Design review of a minibinder against a bacterial SnoaL-like domain-containing protein

Target sequence: MDDIEAIKQLKARYCRLLDTKDWAGYRQVLTDDVVMDTTDSGGDVIAGGDPFLDFLQVALAGTVTVHQCHTPEITVTSPSSADGIWAMEDRVRFPDGSDLNGFGHYHETYEKSDGAWRIKSSRLTRLRMDFSKPESG

Starting binder sequence: RDRVLELYKDEVEDADHVFIYESDDKVVIAMHFYDDDSGDYYILIYVFDKDANLINSYSMVLRR

The two are predicted to dock like this:
Amino acid sequence: MDDIEAIKQLKARYCRLLDTKDWAGYRQVLTDDVVMDTTDSGGDVIAGGDPFLDFLQVALAGTVTVHQCHTPEITVTSPSSADGIWAMEDRVRFPDGSDLNGFGHYHETYEKSDGAWRIKSSRLTRLRMDFSKPESG
Amino acid sequence: RDRVLELYKDEVEDADHVFIYESDDKVVIAMHFYDDDSGDYYILIYVFDKDANLINSYSMVLRR
Repeated sequence: MDDIEAIKQLKARYCRLLDTKDWAGYRQVLTDDVVMDTTDSGGDVIAGGDPFLDFLQVALAGTVTVHQCHTPEITVTSPSSADGIWAMEDRVRFPDGSDLNGFGHYHETYEKSDGAWRIKSSRLTRLRMDFSKPESG
Repeated sequence: RDRVLELYKDEVEDADHVFIYESDDKVVIAMHFYDDDSGDYYILIYVFDKDANLINSYSMVLRR
């Protein structure tokens, strides 16, 4: 499998494992020293795959999420490194029935180690976030 | 786990939802709040070791 296709499949697993809350599988898409920048979504910059999962498992507890990514611009920069920009849309249904619909871009770097690509850094930038509470019946 | 819940009892009682995650070496507690006045949704997360020492905290705020 060529590197561009492998990175596309890596990002597909990222979205699926996140949305199905398969945390053991999701951890494997990240390097141990990944840096995740959640500041455009109201969070923090979190360094480390394990700290990020500590945050994410409970931040998304009780939610239903859908993340979809498309139209990537991927550049392989060395035998073991690459950059990517993805258009994305997400939906998050919170426990109180509130709903987030967001639009933006993932700005990412990737690292290949032991024949496998993983996400080395990721920043989600937001062009639009629609946050709403459903009407009371 | 029970020790952590007792130490943060006031915050736990005020949260709209509380989630707890335990692993071999950590206890993580998250409190989700909906602020009726501002319309904001926020999440407060504490990470403890097995001796109930606080080792990390995180927050996220979604503003209307």

The site on this SnoaL-like protein centered on a helix bearing Asp54, Phe55, Val58 and Ala59. Around it lay the target's Gly42 to Asp44 loop and a patch formed by Phe94, Pro95 and Phe131, with Lys133 at the edge. The 64-residue binder met this surface with four strands. All structures and binding effects described here came from computation, not from experiment. Each round ranked a variant against the best design so far, and its swaps were carried forward only if it came out clearly ahead.

Round 1 tried V28I+I45K+R64E. Binder Val28 had rested on target Asp54 and Val58, and binder Ile45 on target Phe55, Val58 and Ala59, while the terminal Arg64 grazed target Phe131 and Lys133. The set was predicted to destabilize the complex. No reliable binding arrangement emerged; a lysine charge against the hydrophobic helix face was a plausible cause, though it was not tested alone.

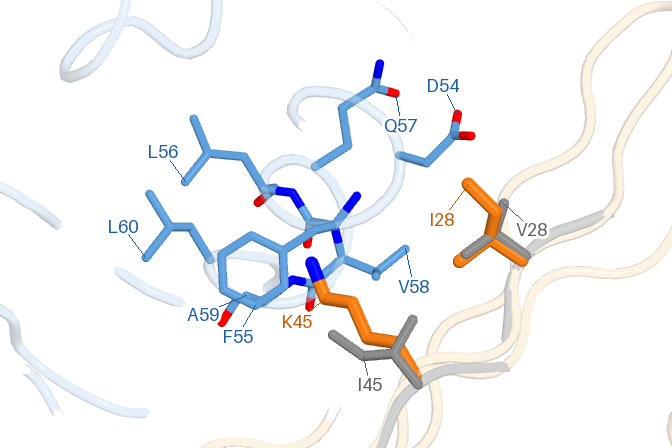
I45K and V28I laid onto the earlier pose near target Asp54, Phe55, Val58 and Ala59, with old side chains gray, new ones orange and target residues blue. These views use one predicted model apiece and draw its polar contacts as dashes; the discussion ignores those that don't recur across predictions.

In round 2, V28L+H32F+L62K altered binder Val28 again, along with His32, which hydrogen-bonded to the backbone of target Val58, and Leu62, which lay against target Phe94 and Phe131. The variant was inferior by the score and could not be placed with confidence. Phenylalanine cannot make histidine's hydrogen bond, and lysine probably suited the aromatic patch poorly.

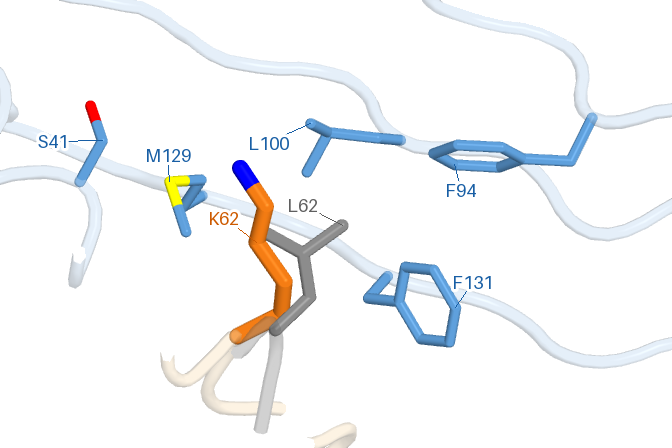
L62K beside target Phe94, Met129 and Phe131.

Round 3, V28S+H32F+S59T, changed the same two helix contacts and binder Ser59, which skimmed target Gly42, Gly43 and Asp44. These swaps were expected to hurt. The binder's position became uncertain, perhaps because it gave up both a nonpolar contact and a hydrogen bond.

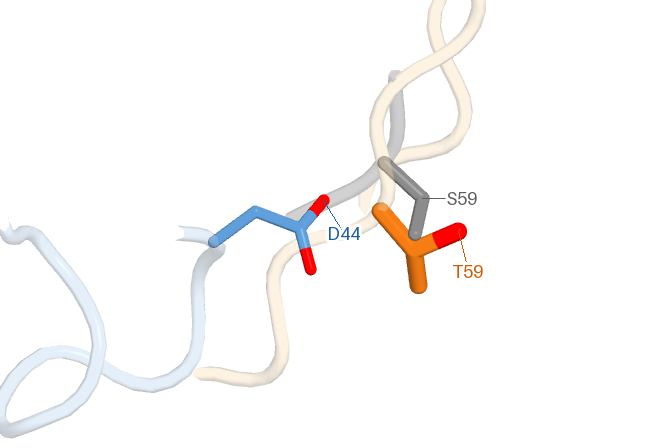
S59T next to target Asp44.

Round 4 brought A30M+Y34D+R64Y. Binder Ala30 had touched target Val58, binder Tyr34 had leaned on target Lys133, and binder Arg64 was only loosely engaged. By the score, the result was inferior. With no dependable pose to inspect, crowding of the helix by methionine remained only a guess.

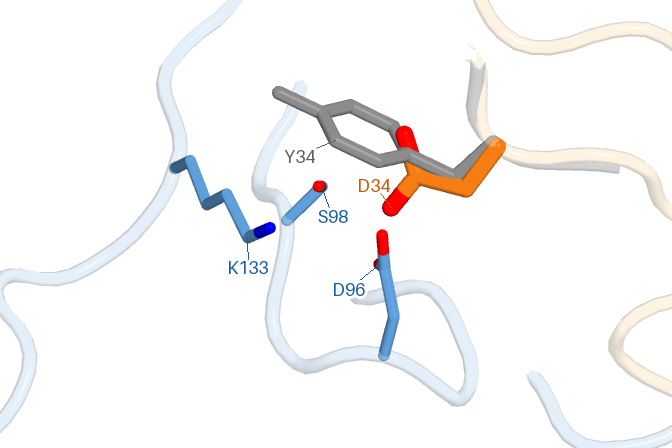
Y34D laid onto the earlier pose near target Asp96, Ser98 and Lys133.

In round 5, K26S+Y34R+I45Q replaced binder Lys26, the salt-bridge partner of target Asp54, together with the binder's Tyr34 at the edge and Ile45 on the helix. The prediction was a destabilized complex. Its geometry was unresolved, but losing the charge pair and setting an amide against target Phe55 could both have contributed.

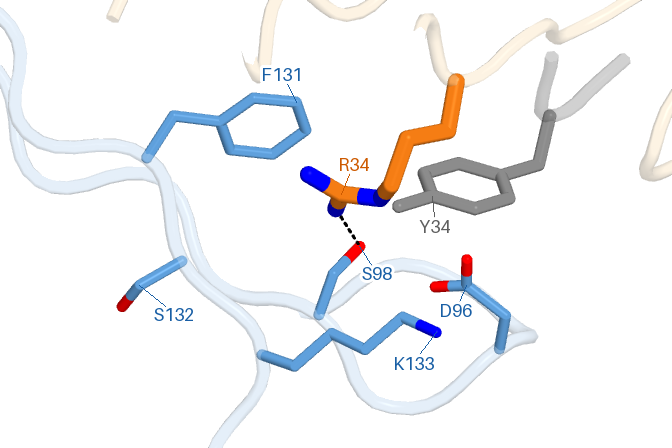
Y34R among target Asp96, Ser98, Phe131 and Lys133.

Round 6 tested I45V alone, shortening the binder side chain that met target Phe55, Val58 and Ala59. The swap was predicted to stabilize the complex and was kept. Valine still met Phe55 and Val58 but no longer reached Ala59. Removing one carbon while staying hydrophobic may have let the sheet sit more comfortably on the helix.

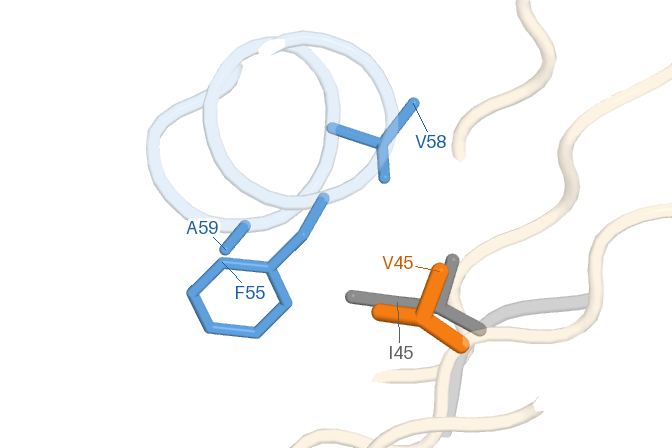
I45V against target Phe55, Val58 and Ala59.

Round 7, F19Y, added a hydroxyl to the binder ring that lay on target Ala61, Gly62 and Pro95. Predicted binding was essentially unchanged, so phenylalanine stayed. Tyrosine retained only the Ala61 contact, and the contacts did not explain why that cost so little.

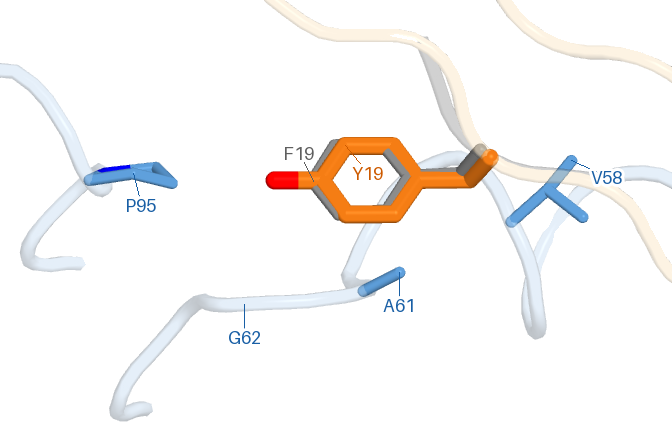
F19Y near target Ala61, Gly62 and Pro95.

Round 8 combined D14R+A30G+Y34Q. Asp14, in the binder's helix, had no consistent partner on the target, while binder Ala30 and Tyr34 met target Val58 and Lys133, respectively. This variant was far superior by the score and became the best design so far. Arg14 also lacked a lasting contact, and Gly30 and Gln34 only brushed the target, but binder Phe19 now reached target Val58. Removing the alanine methyl may have allowed a closer fit, although no swap was isolated.

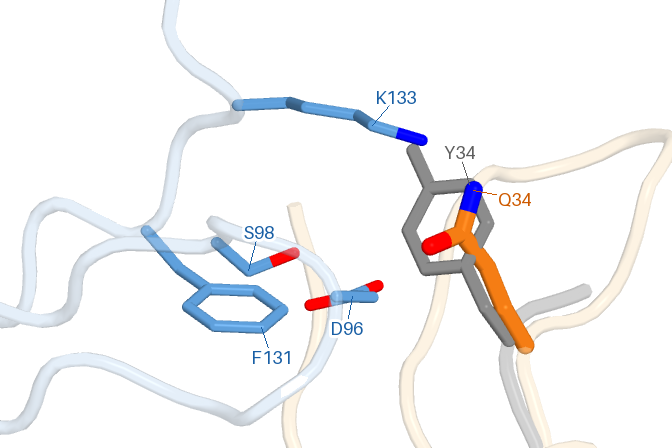
Y34Q near target Asp96, Ser98 and Lys133.

Round 9 applied F19G+Y58E+L62M. Binder Phe19 had covered target Val58, Ala61, Gly62 and Pro95; binder Tyr58 had met target Ile46 and Phe55; and binder Leu62 had sat on the aromatic patch. The combination was expected to hurt. Glycine kept little of the ring's contact, and glutamate, though still touching the same partners, brought its negative charge near target Asp44. Either could explain the decline, since methionine preserved leucine's contacts. Elsewhere, binder His17 gained a hydrogen bond to the backbone of target Ala61, and binder His32 lost its packing against target Ala59.

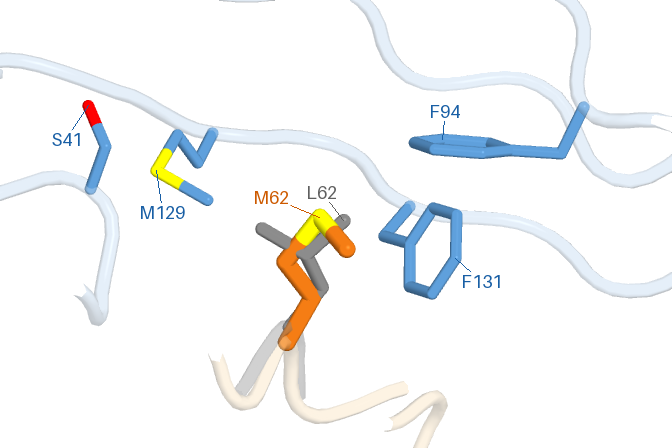
L62M beside target Phe94, Met129 and Phe131.

In round 10, G30I+V61S+L62M changed binder Gly30, just within reach of target Val58; binder Val61, whose backbone hydrogen-bonded to that of target Gly42; and Leu62 again. It was predicted to destabilize the complex severely, and no trustworthy pose remained. Serine can make the same backbone bond, so bulk at binder position 30 was a likely suspect, though weaker strand preference at 61 could also have mattered.

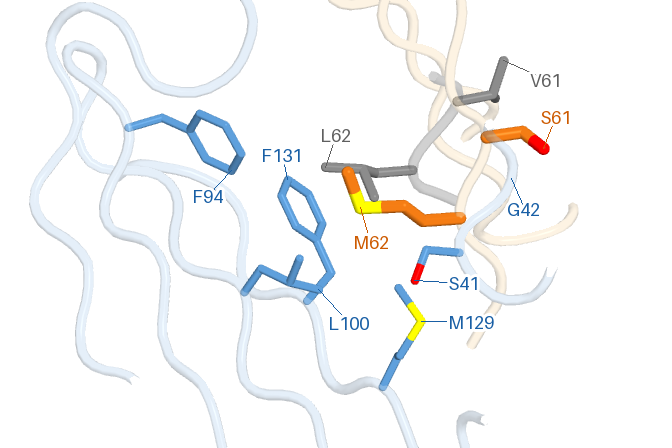
L62M and V61S near target Gly42, Phe94 and Phe131.

Round 11, Q34Y, restored tyrosine where the binder's glutamine lightly touched target Asp96, Ser98 and Lys133. The two designs were about level by the score, and glutamine remained. Tyrosine settled against Lys133 without evident benefit, suggesting that the gain in round 8 owed more to A30G, D14R or both.

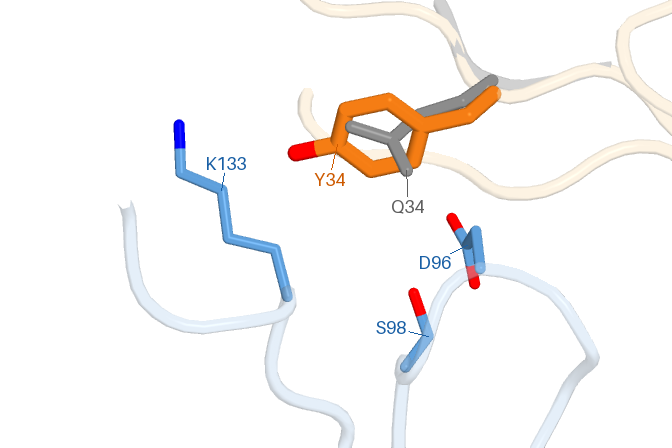
Q34Y near target Asp96, Ser98 and Lys133.

Round 12 introduced Y21E+S59T+R64N. Binder Tyr21 had touched target Gln57, and by now the backbone of binder Ser59 hydrogen-bonded to target Asp44. Binder Arg64 lay along target Phe131 to Lys133, hydrogen-bonding to target Ser98 and the Ser132 backbone. The swaps were expected to help, and all three were carried forward. Glu21 met target Val58, Thr59 kept the backbone bond, and Asn64 made only glancing contact, while binder Gln34 settled onto target Lys133. The contacts offered no clear reason for the gain.

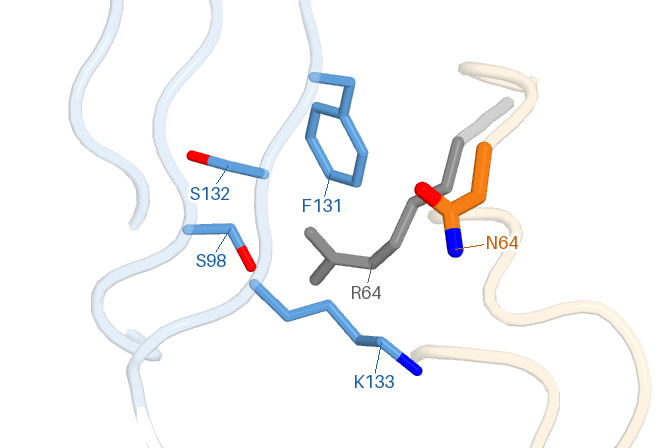
R64N near target Ser98, Phe131, Ser132 and Lys133.

Round 13 tried E21N+H32V+V47N. Binder Glu21 had touched target Val58, and binder Val47 had grazed target Asp54. Binder His32 had hydrogen-bonded to the backbones of target Val58 and Ala59 while resting on the latter. The variant was far inferior by the score, with no convincing placement. Valine's side chain cannot supply those bonds, which may have been part of the cost.

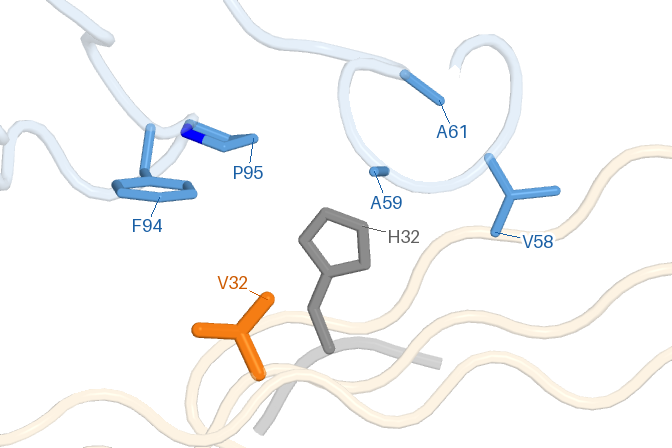
H32V facing target Val58, Ala59 and Phe94.

Round 14 made the single reversal T59S, at the binder residue whose backbone bonded to target Asp44. It was expected to make little difference, and threonine stayed. Serine kept the bond, as suits a main-chain interaction, so the gain in round 12 probably lay with Y21E, R64N or both.

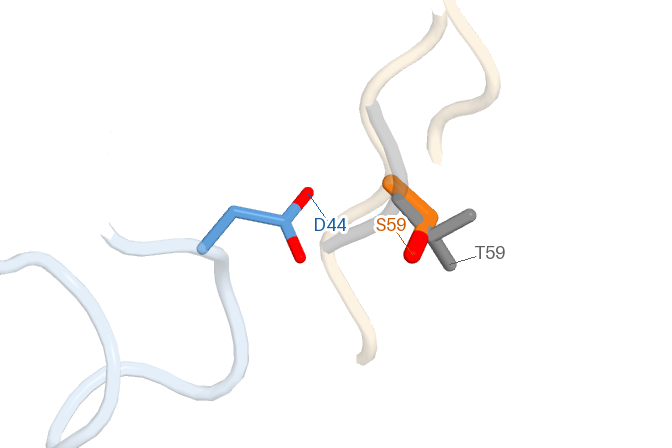
T59S next to target Asp44.

In round 15, H32Y+M60I+L62M replaced the binder's helix-bonding His32, its Met60, which lay across target Gly42, Gly43 and Phe55, and its Leu62 on the aromatic patch. Strong destabilization was predicted, and the binding mode was left undefined. Tyrosine may have been too long for histidine's place, and branched isoleucine may have fitted the glycine loop poorly.

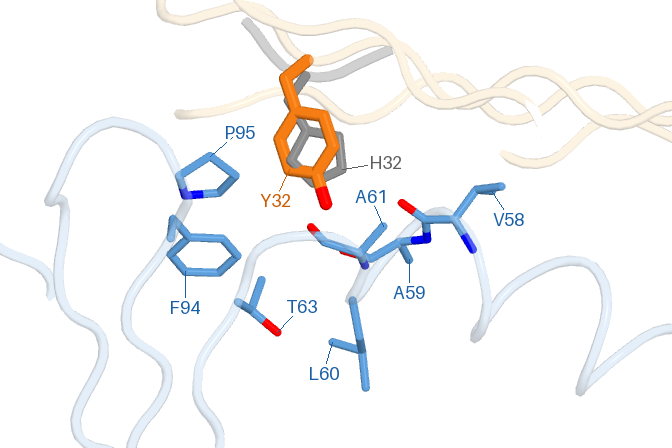
H32Y laid onto the earlier pose near target Val58, Ala59, Phe94 and Pro95.

Round 16 tested F19D+I43V+R63M. Binder Phe19 had spanned target Val58, Ala61, Gly62 and Pro95, binder Ile43 had touched target Ala59, and binder Arg63 had skimmed target Phe131. These swaps were expected to hurt badly. Aspartate lost Gly62 and Pro95, valine kept Ala59, and methionine found no stable partner. Trading a ring for a charge on a largely nonpolar surface seemed the likeliest cause.

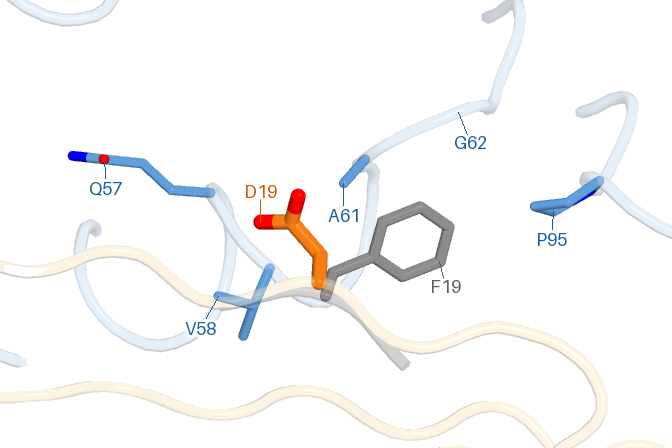
F19D near target Val58, Ala61, Gly62 and Pro95.

Round 17 repeated Q34Y, now with binder Gln34 resting on target Lys133. Predicted stability hardly moved, and the swap was not adopted. Tyrosine reached target Phe131 as well as Lys133, so extra contact at this edge apparently counted for little.

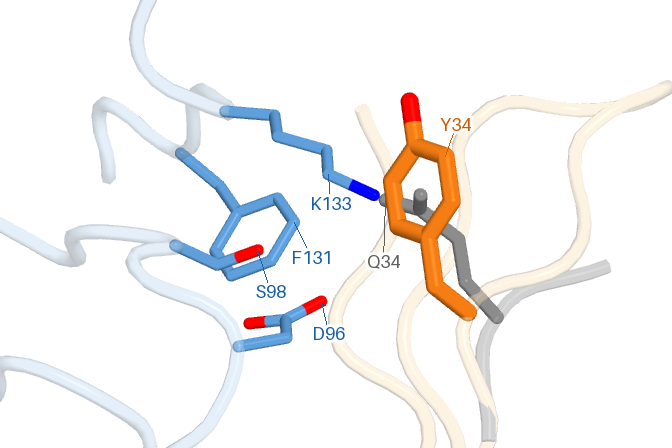
Q34Y beside target Asp96, Ser98, Phe131 and Lys133.

The best design overall came from round 12. It carried D14R+Y21E+A30G+Y34Q+I45V+S59T+R64N, had a confidently modelled interface, and was far superior to the start by the score.

Final binder sequence: RDRVLELYKDEVERADHVFIEESDDKVVIGMHFQDDDSGDYYILVYVFDKDANLINSYTMVLRN

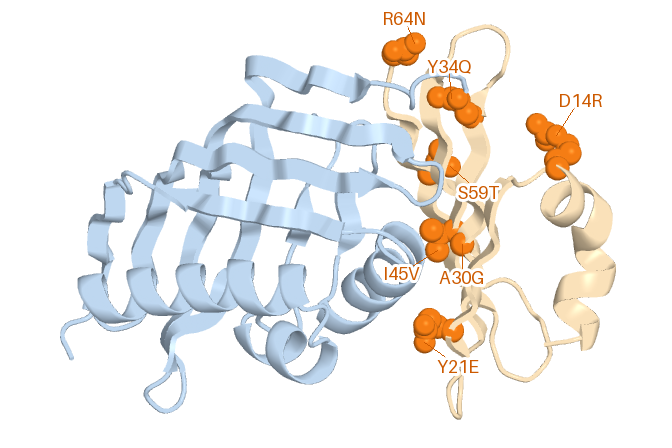
The final complex, with the target pale blue, the binder pale orange and side chains that differ from the start as orange spheres.

The predictions favored a binder with compact, nonpolar residues facing the target helix: valine at 28, valine over isoleucine at 45, and glycine at 30, though that last choice was never isolated. Beside them, binder His32 hydrogen-bonded to the helix backbone and binder Lys26 paired with target Asp54. Larger hydrophobic side chains covered the flanks, with binder Phe19 on target Val58 and Pro95, binder Tyr58 and Met60 on target Phe55, and binder Tyr41 and Leu62 on target Phe94 and Phe131. The binder backbone at 59 and 61 bonded to target Asp44 and Gly42.

On the binder, the predictions accepted tyrosine at 19, glutamine or tyrosine at 34, and serine or threonine at 59. They disfavored variants with bulk at 30, a replacement for His32, polar or charged side chains at 45 or 62, glycine or aspartate at 19, or an acid at 58 near target Asp44. Each of those warnings came from combined swaps, so the blame on any one position remained an inference.